The target is a glyoxalase from Pseudomonadota.

Target sequence: MIGYVTLGTNNYDKAVAFYDALMGEMGAGRFMESDSFVAWATAPDAPSVCVIKPHDGKPATVGNGVMVALHVESPEKVDALYKKVLELGGTDEGEPGERMDGFYAAYFRDLDGNKLNFFAMTSA

Starting nanobody, numbered sequentially along the chain: QVKLEESGGGSVQTGGSLRLTCAASGRTSSLEYMGWFRQAPGKEREFVSGILLEYGATGYADSVKGRFTISRDNAKNTVDLQMNSLKPEDTAIYYCAAARSFYGAGYAGGQDYWGQGTQVTVSS

Modelled complex:
Amino acid sequence: MIGYVTLGTNNYDKAVAFYDALMGEMGAGRFMESDSFVAWATAPDAPSVCVIKPHDGKPATVGNGVMVALHVESPEKVDALYKKVLELGGTDEGEPGERMDGFYAAYFRDLDGNKLNFFAMTSA
Amino acid sequence: QVKLEESGGGSVQTGGSLRLTCAASGRTSSLEYMGWFRQAPGKEREFVSGILLEYGATGYADSVKGRFTISRDNAKNTVDLQMNSLKPEDTAIYYCAAARSFYGAGYAGGQDYWGQGTQVTVSS
């Protein structure tokens, strides 16, 4: 359903380095790139997470209530990626843990304050 | 409707260069993406390079990275592929392709429009 999501940045080189490292841990590489846009995907037909300098040239802002949820394979992967986010300079918004039966997640903000999570569904 | 017309193909010796051009006409304002695929005899079409028309973001197959450069001219609705350091393995029919979405743009099946193809032959 979702083809791609763009996240605005005021710190392009740092944001790109952050997502290169984080997406690399998820098996995603750069699919498309320029001086103002990078898209990461795990495969050519997979959804992309993208970082952009805003097209209108104005500063990027964080959308209140916007969050991107990144599906991963297991609670162990959620834990590892959350630790990696903190090492990369991301901000904690909710430590890894079960939020409800069968839903395990960790929440964070990237270097521009955009909110994301990693989550895994655990079989009952 | 969009029509794509390739030019610039031909024969060259190993180590040589060629520049391909794709001209788009018709309802080009709906396009997000233009790119190049190639097909060697007895093989499937494979992704070579692509560009996002609005952002200028580019992508390359690993086999051509560092040797090929894609560029666009939005005023002329053209996309060029500069092919340097050509090898016999680059011999193929090169097809211009275009899509209304970059989702799936690394696959032949993700393209909405195709050119007729232009032959590139690289001799030993």
């Amino acid at each position: 359903m979702i083809g791609y999501v763009t996240l605005g940045t005021n710190n392009y080189d740092k944001a790109v380095a952050f997502y290169d490292a984080l997406m690399g841990e998820m098996g995603a590489g750069r699919f498309m790139e320029s001086d103002s846009f990078v898209a990461w995907a795990t495969a050519p037909d997979a959804p992309s997470v993208c970082v952009i300098k805003p097209h209108d040239g104005k500063p990027a802002t964080v959308g209140n209530g916007v969050m991107v949820a990144l599906h991963v394979e297991s609670p162990e992967k959620v834990d590892a990626l959350y630790k990696k986010v903190l090492e990369l300079g991301g901000t904690d918004e909710g430590e890894p843990g079960e939020r409800m039966d069968g839903f395990y997640a960790a929440y964070f903000r990237d270097l521009d304050g955009n909110k994301l999570n990693f989550f895994a569904m655990t079989s009952a | 409707q969009v029509k794509l017309e390739e030019s610039g193909g031909g024969s060259v010796q190993t180590g040589g260069s060629l520049r391909l051009t794709c001209a788009a006409s018709g309802r080009t304002s709906s396009l997000e993406y233009m790119g190049w695929f190639r097909q060697a005899p007895g093989k499937e079409r494979e992704f070579v390079s692509g560009i996002l028309l609005e952002y200028g973001a580019t992508g390359y197959a690993d086999s051509v990275k560092g040797r090929f450069t894609i560029s666009r001219d939005n005023a002329k609705n053209t996309v060029d592929l500069q092919m340097n350091s050509l090898k016999p393995e680059d011999t193929a029919i090169y097809y211009c392709a275009a899509a209304r979405s970059f989702y799936g743009a690394g696959y032949a099946g993700g393209q909405d429009y195709w050119g007729q193809g232009t032959q590139v032959t690289v001799s030993s």

All structures and binding outcomes here are computer predictions, not measurements.

## Positions 51 and 54

Changing the binder's isoleucine 51 to tyrosine and glutamate 54 to isoleucine, both in CDR2, comes out ahead in the prediction and gives the current lead. Position 51 only grazes target Met32, before and after. Position 54 trades packing against target His55 for a faint contact with Tyr4. Elsewhere, binder Phe102 gains target Phe37, while binder Leu52 loses target Met32. These shifts do not clearly explain the gain.

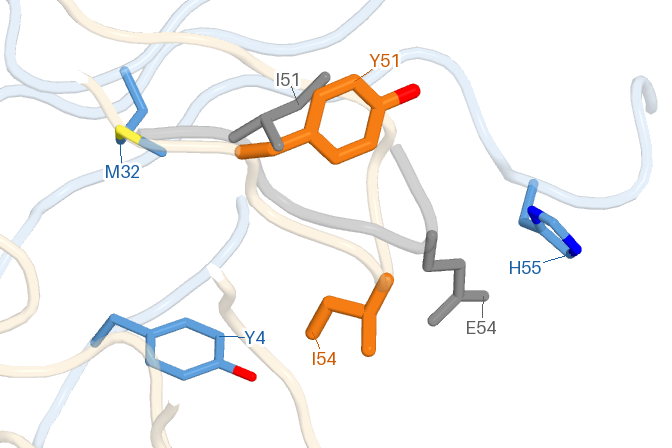
Glutamate 54 to isoleucine and isoleucine 51 to tyrosine, with old side chains gray, new ones orange, and target Tyr4, Met32 and His55 blue. Each close-up shows one of several predicted models, with close polar atoms joined by dashes; some don't hold up in repeat predictions, and the text doesn't count them.

## Positions 32 and 52

Two binder replacements, glutamate 32 to aspartate and leucine 52 to glutamate, are computed to be strongly unfavorable. No reliable pose emerges. In the current lead, Glu32 in CDR1 merely brushes target Tyr4, whereas Leu52 rests against target Phe37. A charge beside that hydrophobic ring is a plausible cause.

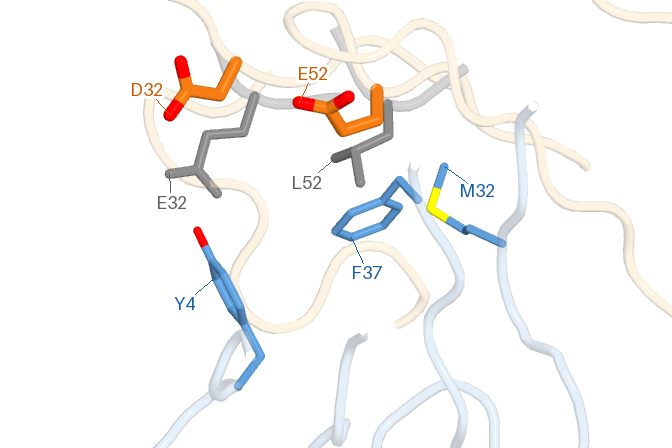
Leucine 52 to glutamate and glutamate 32 to aspartate, with target Tyr4, Met32 and Phe37.

## Positions 32, 50 and 107

Combining glutamate 32 to valine, glycine 50 to tryptophan and tyrosine 107 to arginine is expected to hurt greatly. The binder cannot be placed with confidence. Its Gly50 lies just within reach of target Met32, where tryptophan may not fit, and the design also removes the Tyr107 ring from target Pro44 and Asp45.

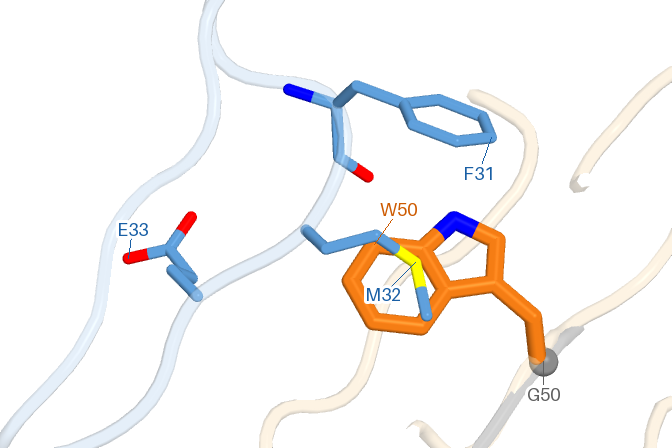
Glycine 50 to tryptophan, laid onto the earlier pose, with target Phe31, Met32 and Glu33.

## Positions 51, 107 and 109

With the binder's tyrosine 51 to isoleucine, tyrosine 107 to arginine and glycine 109 to arginine, the modelled interface deteriorates. Arg107 forms a salt bridge with target Asp45 but gives up Pro44, while positions 51 and 109 still make little or no contact. Binder Tyr103 loses its hydrogen bond to the target Asp45 backbone, and binder Ala105 leaves target Phe31. These losses may outweigh the salt bridge and the return of binder Leu52 to target Met32.

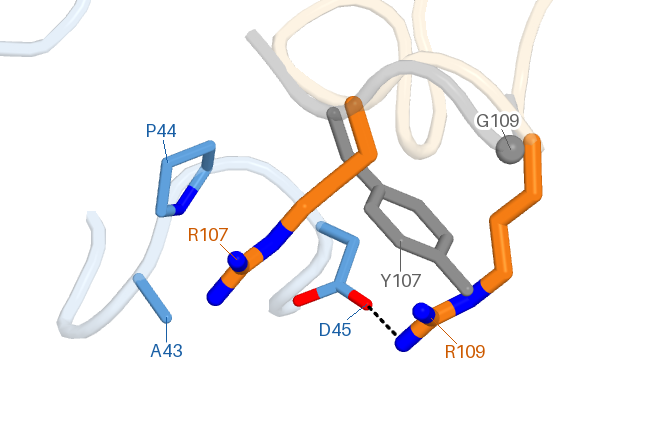
Tyrosine 107 to arginine and glycine 109 to arginine, with target Ala43, Pro44 and Asp45.

## Positions 33, 102 and 105

For tyrosine 33 to valine, phenylalanine 102 to tryptophan and alanine 105 to valine, the predicted effect is positive, and all three join the current lead. In the binder's CDR3, Trp102 keeps target Tyr4, Phe37 and Ala39, exchanges Ser48 for Cys50, and adds a hydrogen bond to Tyr4. Val105 extends from target Phe31 to cover Met32 too. Fuller packing on these strands probably offsets the losses: binder position 33 leaves target Met32, binder Leu52 leaves target Phe37, and binder Tyr103 leaves target Pro47.

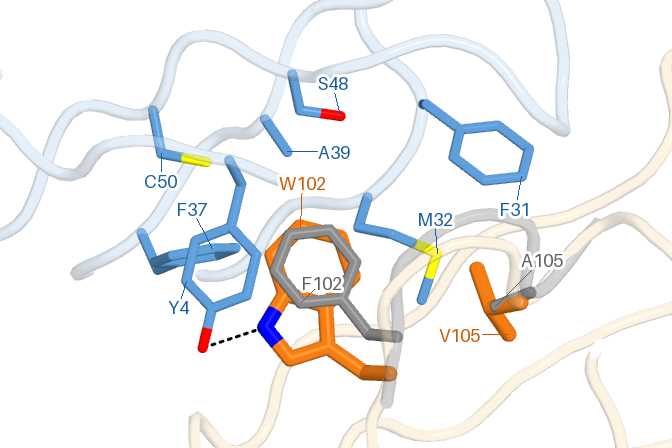
Phenylalanine 102 to tryptophan and alanine 105 to valine, with target Tyr4, Phe31, Met32, Phe37, Ala39 and Cys50.

## Positions 58, 102 and 107

A design with threonine 58 to isoleucine, tryptophan 102 to isoleucine and tyrosine 107 to asparagine falls far behind in the prediction. Its pose is uncertain. Isoleucine probably cannot fill the broad site of binder Trp102, and it lacks the indole hydrogen-bond donor. The other replacements may also disturb binder Thr58's backbone pairing with target Glu33 and binder Tyr107's contact with target Asp45.

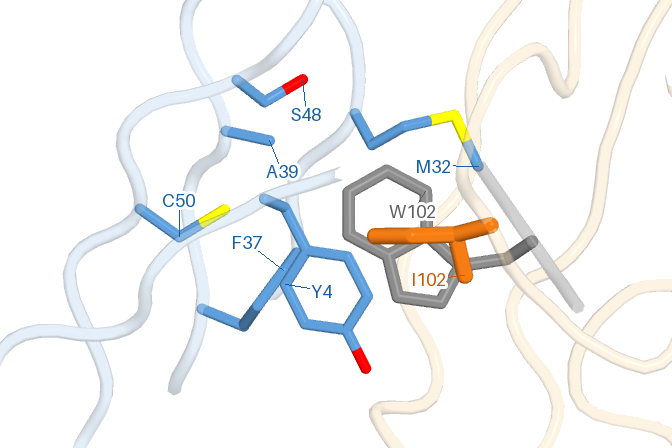
Tryptophan 102 to isoleucine, with target Tyr4, Phe37, Ala39 and Cys50.

## Positions 57 and 107

Pairing alanine 57 to glycine with tyrosine 107 to arginine has a large negative predicted effect. No dependable complex results. Binder Ala57 nestles among target Met32, Glu33 and Phe37, so glycine may cost packing and loosen CDR2. Arg107, present in two earlier rejected designs, could also contribute.

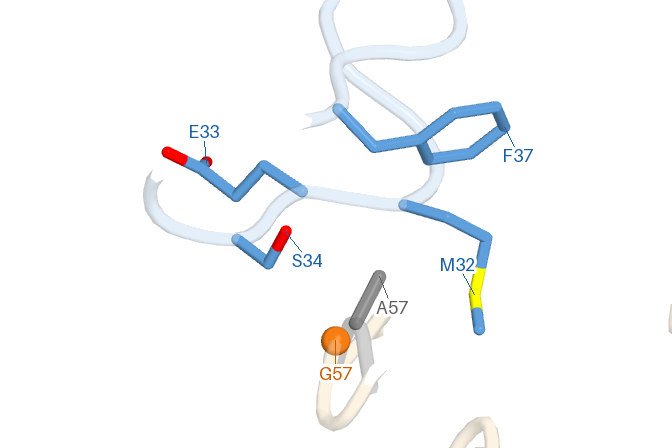
Alanine 57 to glycine, with target Met32, Glu33, Ser34 and Phe37.

## Position 106

The single replacement glycine 106 to arginine is computed to be favorable and enters the current lead. The binder's glycine only skims target Phe31 and Pro44, whereas arginine lies against both and hydrogen-bonds to the target Ala43 backbone. Binder Trp102 also gains target Phe31. Arginine seems to suit this junction of strand and loop because it offers both a nonpolar stem and a hydrogen-bonding tip.

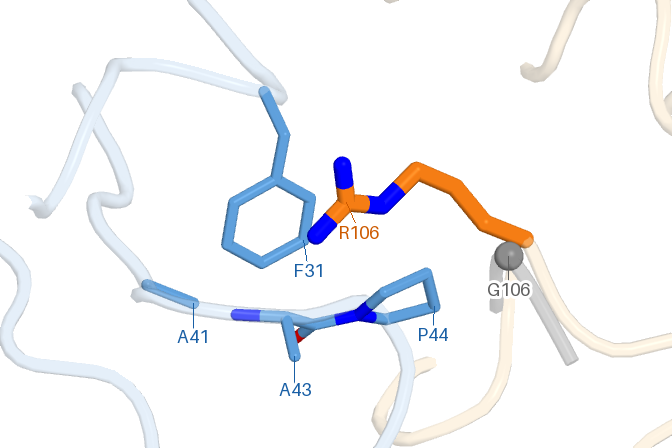
Glycine 106 to arginine, with target Phe31, Ala41, Ala43 and Pro44.

## Position 52

Changing the binder's leucine 52 to methionine is expected to hurt, so leucine stays. Both side chains contact target Met32 and Phe37. However, binder Trp102 picks up target Met32 and loses its hydrogen bond to Tyr4, suggesting an indirect cost of the more flexible methionine.

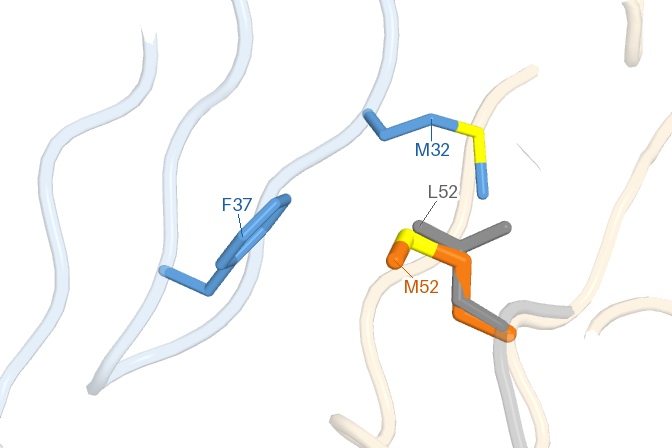
Leucine 52 to methionine, with target Met32 and Phe37.

## Position 50

Glycine 50 to isoleucine leaves the binder far behind the current lead in the prediction. It has no trustworthy pose. Although glycine hardly contacts target Met32, this result and the earlier tryptophan design suggest that the position has no room for bulk.

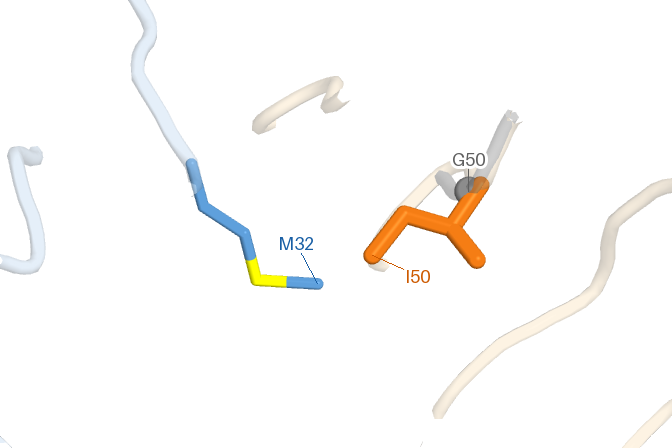
Glycine 50 to isoleucine, with target Met32.

## Positions 52 and 57

Together, leucine 52 to phenylalanine and alanine 57 to asparagine are computed to be highly unfavorable. The complex cannot be modelled reliably. In the current lead, these binder residues share target Met32 and Phe37, so enlarging both may overcrowd a snug patch.

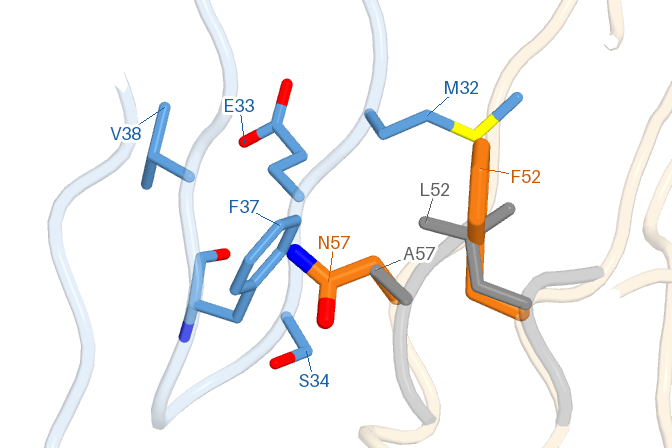
Alanine 57 to asparagine and leucine 52 to phenylalanine, laid onto the earlier pose, with target Met32, Glu33 and Phe37.

## Position 106 again

When the binder's arginine 106 changes to valine, the modelled interface deteriorates sharply. Valine still meets target Phe31 and Pro44, but the hydrogen bond to the target Ala43 backbone disappears. Glycine lacks that bond too, suggesting that arginine's reach and polar tip matter beyond packing alone.

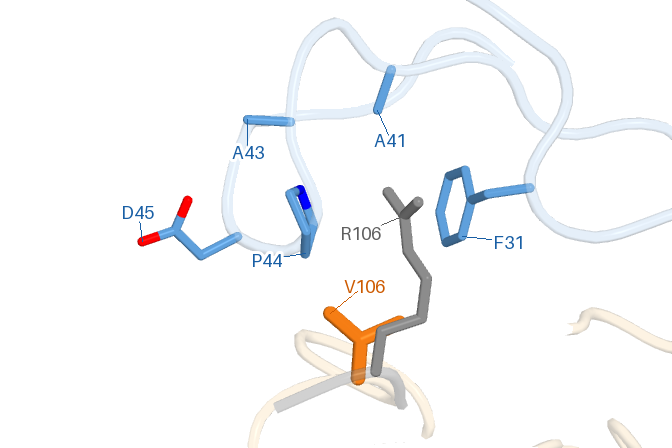
Arginine 106 to valine, with target Phe31, Ala43 and Pro44.

## Positions 55, 59 and 106

The combination of tyrosine 55 to tryptophan, glycine 59 to aspartate and arginine 106 to lysine is expected to hurt severely. The binder's placement is unresolved. Tryptophan may be too large for Tyr55's site on target Phe37 and Ile52, aspartate brings charge near target Phe31 and Met32, and lysine may miss the bond to target Ala43. Their effects cannot be separated.

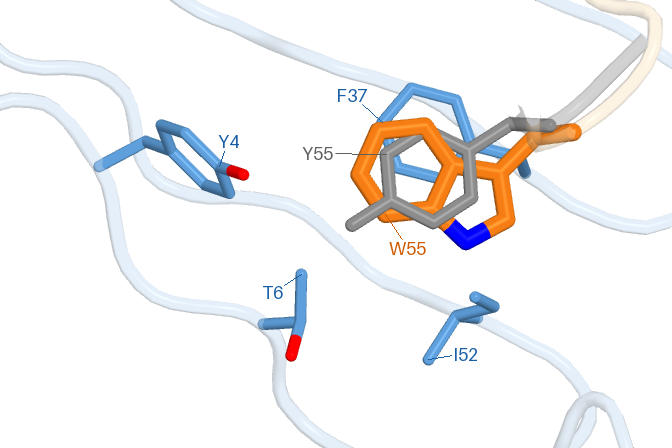
Tyrosine 55 to tryptophan, laid onto the earlier pose, with target Tyr4, Thr6, Phe37 and Ile52.

## Positions 55, 59 and 103

With tyrosine 55 to lysine, glycine 59 to serine and tyrosine 103 to arginine, the predicted effect is strongly negative. No convincing pose appears. Flexible, charged chains may substitute poorly for the binder's two rings, Tyr55 on target Phe37 and Ile52, and Tyr103 on target Gly3. Serine could also crowd target Phe31 and Met32.

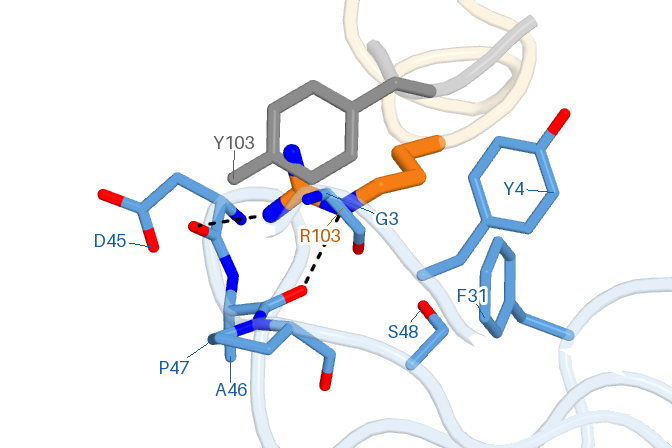
Tyrosine 103 to arginine, with target Gly3, Tyr4, Asp45 and Pro47.

## Positions 107 and 110

Changing tyrosine 107 to leucine and glycine 110 to alanine is expected to help, and both replacements are kept. In the current lead, binder Tyr107 no longer holds a consistent contact, whereas leucine settles against target Pro44 and Asp45. Position 110 stays off the interface. Renewed loop packing is the likelier explanation, though neither replacement is tested alone.

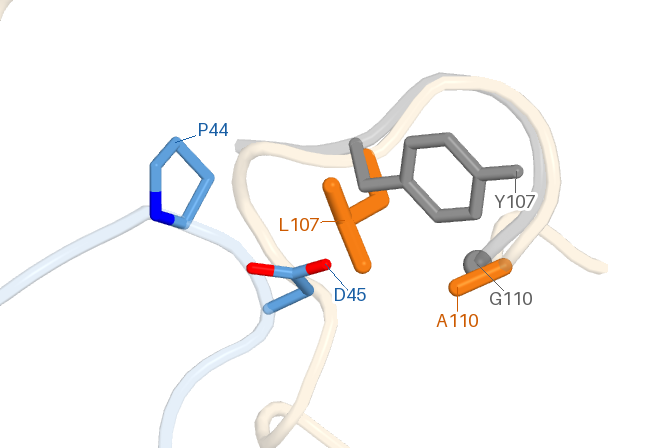
Tyrosine 107 to leucine and glycine 110 to alanine, with target Pro44 and Asp45.

## What the predictions favor

This last design is the best overall, far ahead of the start in the prediction and with a confidently modelled interface.

Final sequence: QVKLEESGGGSVQTGGSLRLTCAASGRTSSLEVMGWFRQAPGKEREFVSGYLLIYGATGYADSVKGRFTISRDNAKNTVDLQMNSLKPEDTAIYYCAAARSWYGVRLAGAQDYWGQGTQVTVSS

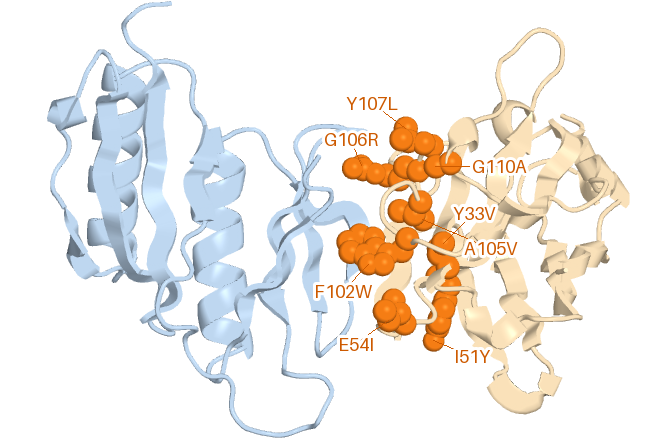
The final complex, with the target pale blue, the binder pale orange, and side chains that differ from the start as orange spheres.

The predictions favor a binder that covers the target's hydrophobic strand residues, especially Tyr4, Phe31, Met32 and Phe37, and engages its Ala43 to Asp45 loop. In the binder's CDR2, that means leucine at 52, an aromatic tyrosine at 55, a small alanine at 57, and a backbone hydrogen bond from Thr58 to target Glu33. In CDR3, they favor side chains that both pack and hydrogen-bond (Trp102, Tyr103 and Arg106), alongside aliphatic ones at 105 and 107.

Single replacements argue against bulk at binder position 50, methionine at 52 and valine at 106. Less certainly, combined replacements argue against charge at 52, 55, 59 or 103, a larger residue at 52, resizing Ala57, losing the ring at 102, and arginine at 107.